Q: The target is bacterial phosphoribosylpyrophosphate synthetase: MEKETLAQTVERLTAAGYTEDYRAEREGLRAVKAGCVHAPEDLFIEEVARFEGASDPDEQAAVFALRCVHGARGTWTVAYGPAIDPLDAEMAQRLRDRRPERQSLEPSSPT

The starting minibinder is: DEEDEEGNFNLVLDFIQFTKIAWLLAFPGSEEVREAFRDAEAFLASGDISLEELRRYYRRLIRRLRRIRRRLRRRRRQ

The predicted pose of the binder on its target:
Amino acid sequence: MEKETLAQTVERLTAAGYTEDYRAEREGLRAVKAGCVHAPEDLFIEEVARFEGASDPDEQAAVFALRCVHGARGTWTVAYGPAIDPLDAEMAQRLRDRRPERQSLEPSSPT
Amino acid sequence: DEEDEEGNFNLVLDFIQFTKIAWLLAFPGSEEVREAFRDAEAFLASGDISLEELRRYYRRLIRRLRRIRRRLRRRRRQ
């Protein structure tokens, strides 16, 4: 059973074009490389990868592949276990999650 | 718009579940952690919850869990 590690997932996403690095701040998610801040409502989740840290519950985290409304893509890593930061939790729940609905990009038949 | 609101509602539900799994694994014997998620499940079962109410609840849940963590860390020190 071969599962990507968190580091491998970030490397794969970076190679796929998710090159921005996002960090939560009071005002929103900072695109660290660009130096600007986005409201979380302007960021769309394109992939979520969850990691249990099989031997250490404190390593439980998720990696988000995010796209902003202007097309820039990046990653953001959030801890869910006892290391959770309330600011991360606040921002993560406000991301626009269309991943399940993305499989229904065709909300109805073309007919 | 409204479809984004439903998607975001489900996202917050997912975060609560992820948080539950992570914290129960981290503190498997803690009644305080179990009680926090029992209360969360009761809140969620009440139905007719707006996205705003759900987000506010999640913020309170995270604060409660961090407070429990502080108590459990003090207890570990013998």
């Amino acid at each position: 059973m071969e599962k990507e590690t968190l580091a491998q997932t970030v490397e794969r996403l970076t190679a796929a074009g998710y090159t921005e690095d996002y960090r939560a701040e009071r005002e929103g998610l900072r695109a660290v490389k660009a130096g600007c801040v986005h409201a979380p409502e302007d960021l769309f989740i394109e992939e979520v990868a969850r990691f249990e840290g099989a031997s250490d519950p404190d390593e439980q985290a998720a990696v988000f592949a995010l796209r902003c409304v202007h097309g820039a893509r990046g990653t953001w890593t959030v801890a869910y276990g006892p290391a959770i930061d309330p600011l991360d939790a606040e921002m993560a729940q406000r991301l626009r999650d269309r991943r399940p609905e993305r499989q229904s990009l065709e909300p109805s038949s073309p007919t | 718009d409204e479809e984004d609101e439903e998607g975001n509602f489900n996202l917050v539900l997912d975060f609560i579940q992820f948080t539950k799994i992570a914290w129960l694994l981290a503190f498997p014997g803690s009644e305080e952690v179990r009680e926090a998620f029992r209360d969360a499940e009761a809140f969620l079962a009440s139905g007719d919850i707006s996205l705003e109410e759900l987000r506010r609840y999640y913020r309170r849940l995270i604060r409660r869990l961090r407070r429990i963590r502080r108590r459990l860390r003090r207890r570990r020190r013998q």

All structures and binding effects here are computed, not measured.

Give me a call on the binder substitutions L11F and F18W: keep, cut, or indifferent?

A: Keep both; predicted binding improves greatly. Both sit in helix 1. F11 retains the target's I45 and D97 while trading L95 for F64, and W18 adds V48 to the contacts with R50 and Y80. Larger rings plausibly cover this mostly hydrophobic surface better, though neither substitution can be credited alone.

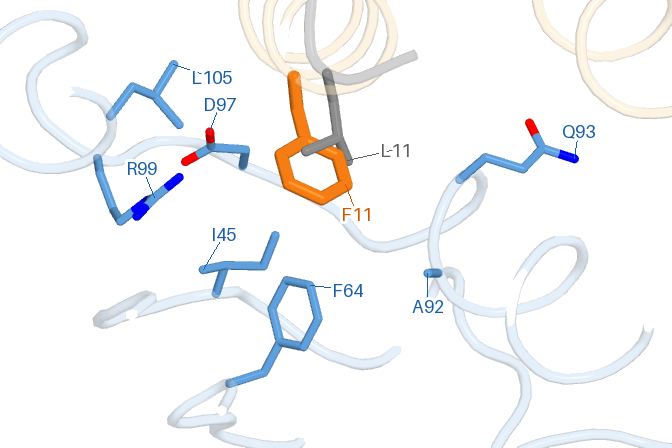
L11F beside target I45, F64 and D97, with the old side chain gray, the new one orange and target residues blue. In every panel, a dashed line is a polar contact in that particular model; the discussion ignores those that don't recur across predictions.

Q: How's binding affected by adding F11M, A26H, F27Y and I62L?

A: Very negatively, in the prediction, with no reliable placement on the target. The mutant gives up the ring at 11 and alters binder residues touching target P82, I84 and A89. Any of these could be responsible.

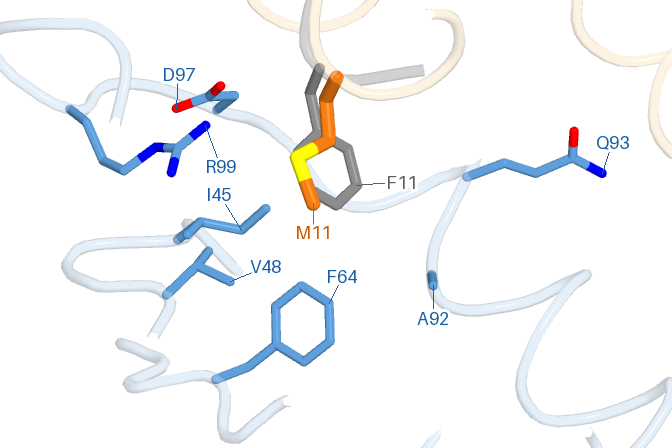
F11M with target I45, F64 and D97.

Q: Are A22K and R66Y deleterious to binding?

A: Yes, severely so by prediction, and the binding mode becomes uncertain. The binder's small A22 lies against target Q60 and Y80, where lysine may not fit. In helix 3, R66 had hydrogen-bonded to the target's I84 backbone.

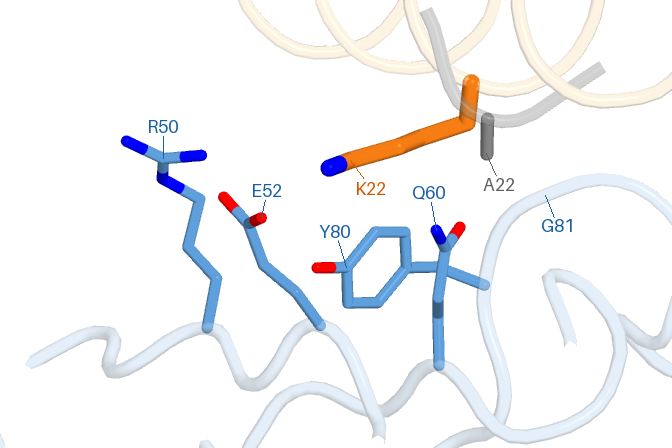
A22K near target Q60 and Y80.

Q: Keep or cut D4F with L25M?

A: Cut; modelled binding worsens. Binder D4 forms salt bridges with target R96 and R98, whereas phenylalanine only rests against R96. Position 25 hardly reaches the target either way, so the lost charge pairing is the likelier cause.

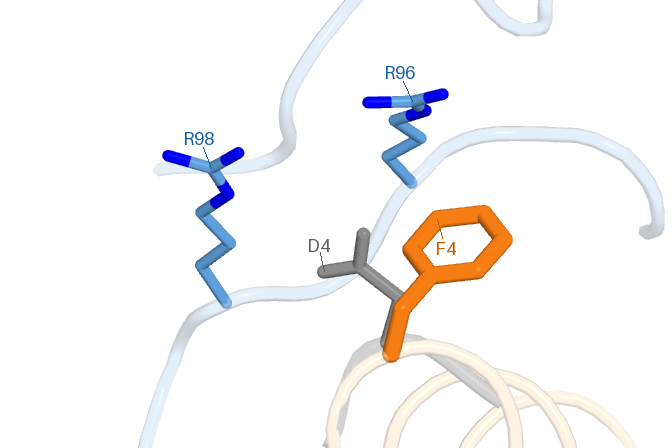
D4F beside target R96 and R98.

Q: How's binding affected by Y58F?

A: Positively, by prediction, so it joins the best design so far. Either ring in helix 3 lies on target A89 and Q93, so the contacts don't explain the gain. Perhaps the hydroxyl is partly buried without a good partner.

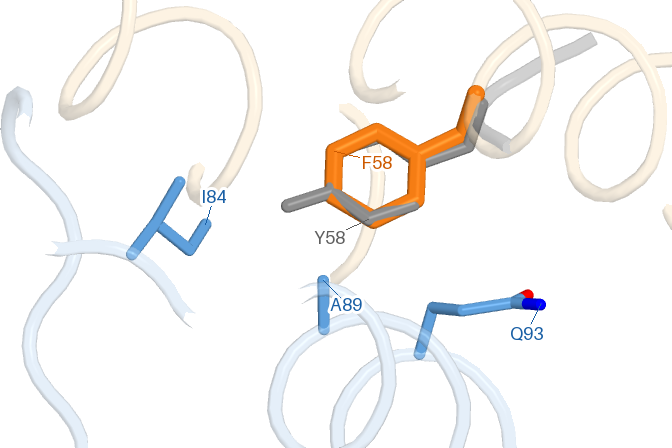
Y58F with target A89 and Q93.

Q: Is the combination of E3M, V12I, F15L and R59F deleterious?

A: Yes, it is predicted to be highly deleterious, and no dependable complex emerges. It removes the binder's F15 ring from target Y80, I84 and A92, and the R59 salt bridge to target E90. V12I also alters a contact with Q93, so blame can't be assigned.

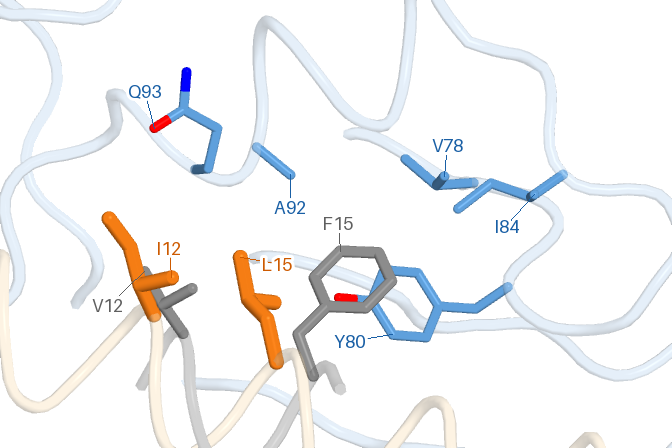
F15L and V12I near target Y80, I84, A92 and Q93.

Q: What's your call on T19W with R69L?

A: Cut; expected binding falls sharply. Binder T19 only grazes target Y80. Tryptophan reaches I84 and hydrogen-bonds to the Y80 backbone, but the binder's W23 loses its bond to G81, and leucine cannot replace R69's bond to the P82 backbone. The new ring may crowd its neighbours.

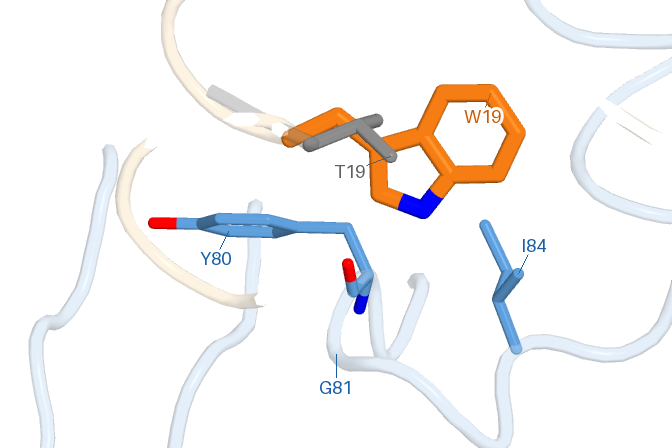
T19W beside target Y80, G81 and I84.

Q: What do T19L and W23L do to binding?

A: They weaken it, in the model. L19 gains target I84, but L23 keeps only P82, losing tryptophan's packing and backbone hydrogen bond at G81. A broad ring probably suits this target loop better.

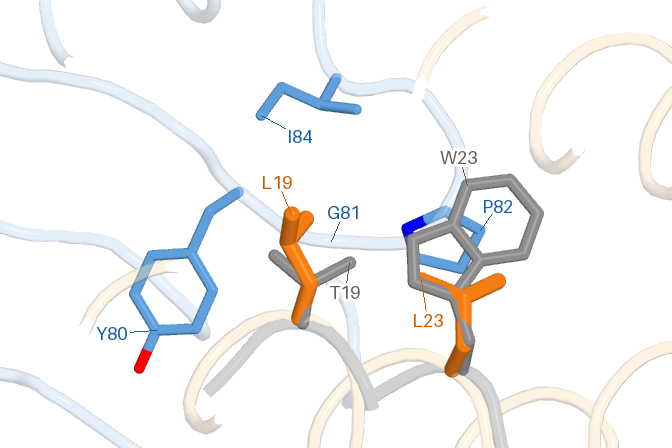
W23L and T19L along target Y80, G81, P82 and I84.

Q: Are E3G and F58Y deleterious?

A: Yes, the predicted loss is large. Binder position 3 has no lasting target contact, and Y58 still meets A89 and Q93. The returning hydroxyl fits the earlier preference for phenylalanine, though glycine may also loosen helix 1.

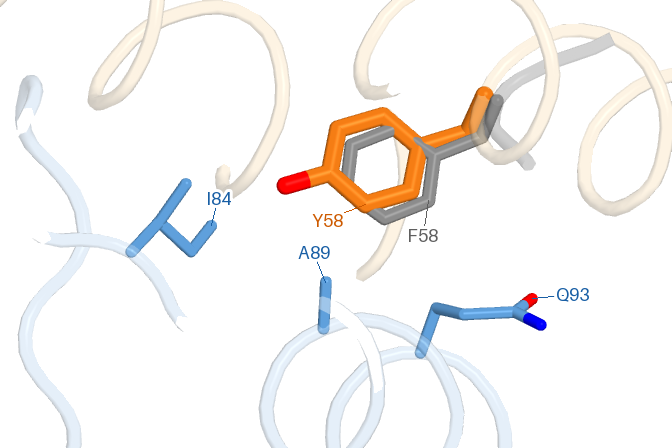
F58Y with target A89 and Q93.

Q: Keep or cut T19Y on its own?

A: Cut; computed binding is far worse, and the binder finds no convincing position. Together with the tryptophan mutant, this suggests too little room for a large ring beside target Y80.

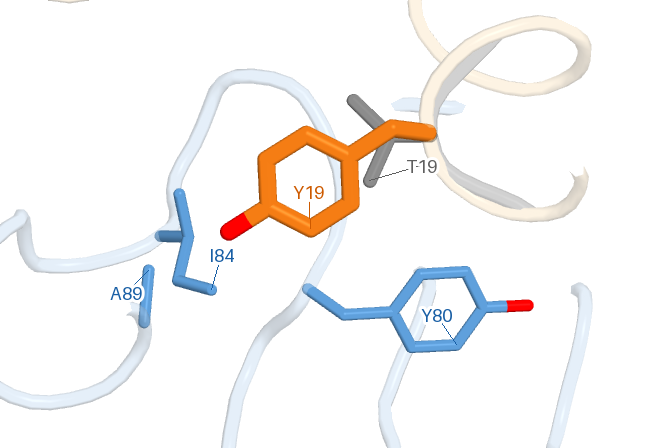
T19Y near target Y80, I84 and A89.

Q: How's binding affected by G7R and R66L?

A: Favorably, by prediction, and both carry forward. Glycine scarcely touches target D97, while R7 lies against it and hydrogen-bonds to the R99 backbone. L66 retains P86 but gives up the bond to I84. The added reach at 7, or better helix formation, may outweigh that loss.

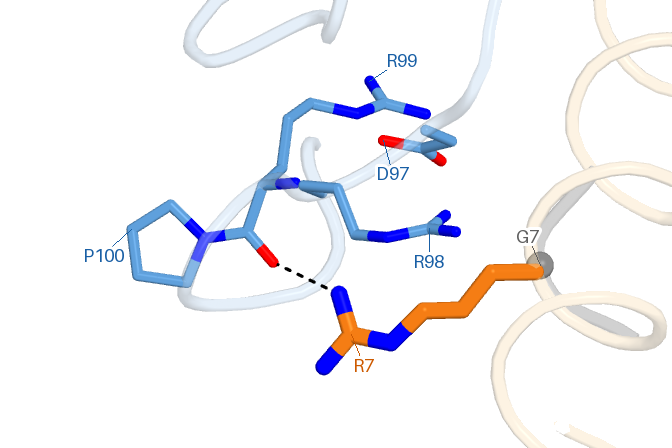
G7R beside target D97 and R99.

Q: Are N8D and L25R deleterious?

A: No, they are predicted to be neutral and aren't adopted. D8 keeps the hydrogen bond to the target's D97 backbone and adds a salt bridge to R98. R25, replacing a leucine with no steady contact, pairs with target E52. Such charge pairs may barely repay the water they displace.

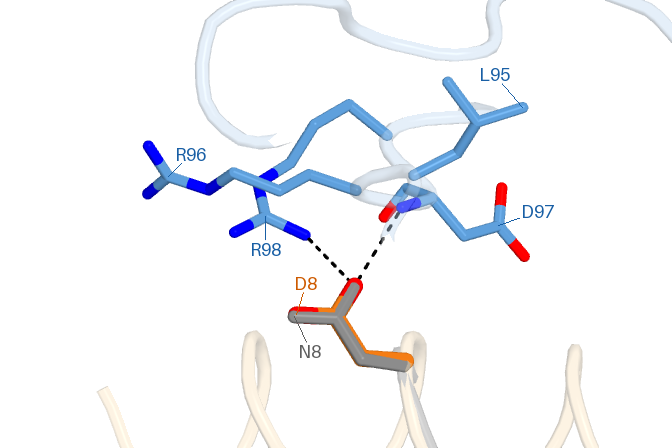
N8D with target R96, D97 and R98.

Q: Give me a call on D4A, F58R, L66S and R69P.

A: Cut; predicted binding drops steeply, with no trustworthy docking. The binder loses the acid facing target R98, the hydrophobic groups on A89 and P86, and hydrogen bonds to the P82 and I84 backbone. Proline may also disrupt helix 3.

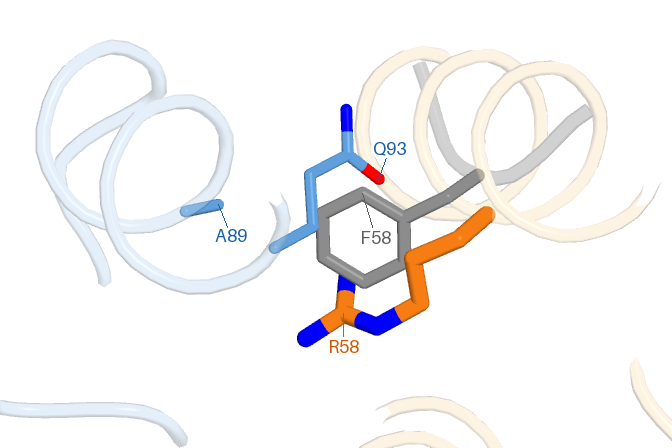
F58R near target A89 and Q93.

Q: How does binding respond to R7K, F11V, D14M and R55A?

A: Very poorly, in the prediction, and the complex is left unresolved. Valine is probably too short to span target I45 and F64, and alanine cannot make R55's hydrogen bonds to target Q93. The other substitutions could contribute too.

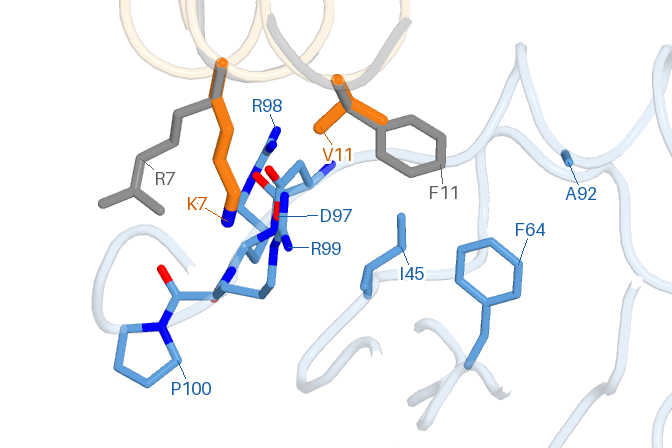
F11V and R7K, laid onto the earlier design's pose, near target I45, F64, D97 and R99.

Q: Are E2P, D4E, T19I and L25R deleterious?

A: No; they are predicted to be advantageous, and all enter the best design so far. I19 reaches target I84 without a ring's bulk, R25 pairs with E52, and the acid at 4 switches from R98 to R96. P2 makes no steady contact. The binder's F15 also shifts toward A89 and Q93, and no single cause stands out.

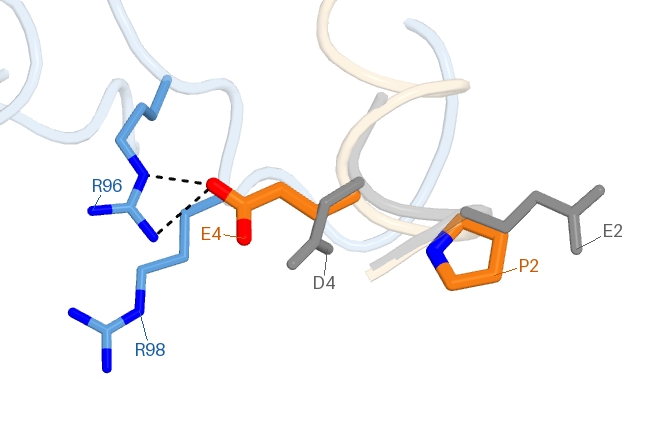
D4E and E2P with target R96 and R98.

Q: Keep or cut F11L with I62L?

A: Cut; modelled binding declines. L11 holds target I45 but loses F64 and D97. L62 adds I84 and P86 to its A89 contact, so the missing ring is the more plausible cause.

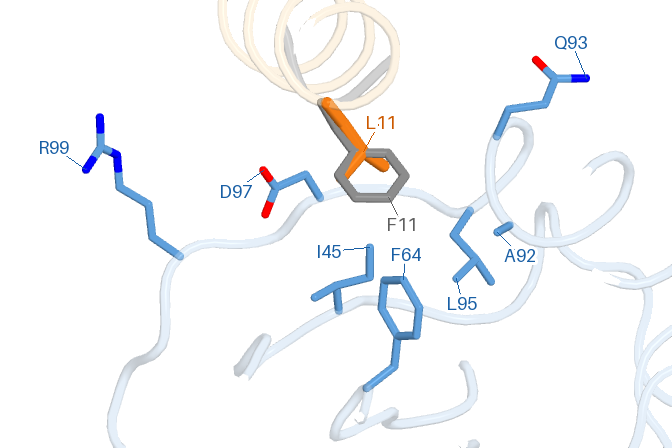
F11L beside target I45, F64 and D97.

Q: How's binding affected by A22S and R55E?

A: Negatively, as computed. S22 gains a hydrogen bond to target Q60, but E55 loses packing on R94 and some of arginine's hydrogen bonding to Q93. Glutamate's shorter reach and inability to donate hydrogen bonds may be the cost.

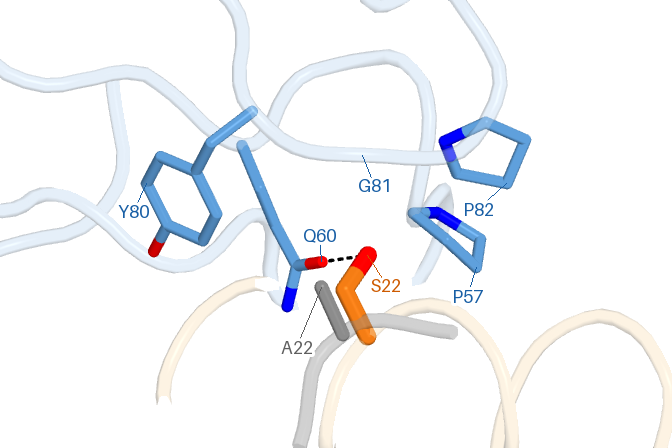
A22S near target Q60 and Y80.

Q: Are N8D and W23F deleterious?

A: No, predicted binding is about level, so neither is taken up. D8 again pairs with target R98. F23 loses the backbone hydrogen bonds to Y80 and G81 but still covers G81 and P82, and adds I84. The ring may matter more than those bonds, unless D8 masks a loss.

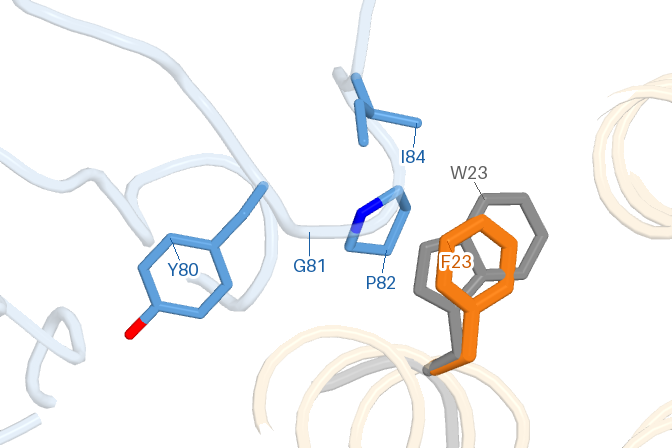
W23F against target G81, P82 and I84.

Q: Which design is best overall?

A: The one carrying E2P, D4E, G7R, L11F, F18W, T19I, L25R, Y58F and R66L. It has a confidently modelled interface and is predicted to bind far better than the start: DPEEEERNFNFVLDFIQWIKIAWLRAFPGSEEVREAFRDAEAFLASGDISLEELRRYFRRLIRRLLRIRRRLRRRRRQ

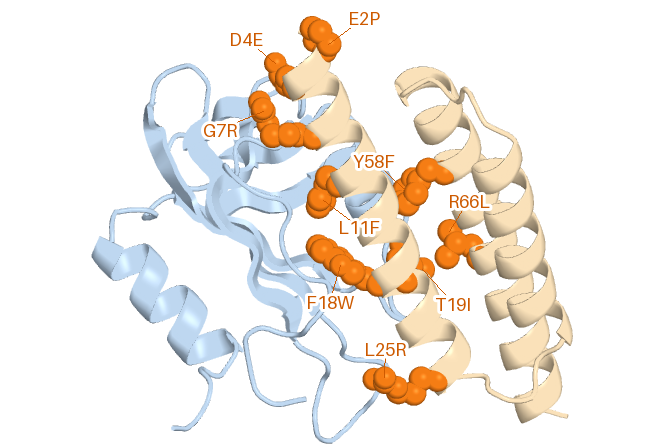
The final complex, with the target pale blue, the binder pale orange and side chains that differ from the start as orange spheres.

Q: What does this target want from a binder?

A: The predictions favor an aromatic face on helix 1: F11 on target I45 and F64, F15 on A89 and A92, W18 across V48, R50 and Y80, and a ring at 23 over G81 and P82. Between them, they favor a compact hydrophobic residue at 19 and probably a small one at 22. In helix 3, the clearest preference is phenylalanine over tyrosine at 58.

Around that core, the favored design has an acid at 4 for target R96 or R98, and arginines at 7, 55, 59 and 69 facing D97, Q93, E90 and the P82 and I84 backbone. Most of these preferences rest on combined substitutions and are tentative.

The predictions argue against large rings at 19, smaller side chains at 11, leucine at 23 and stripping away those charged contacts. Extra salt bridges alone bring no clear predicted gain.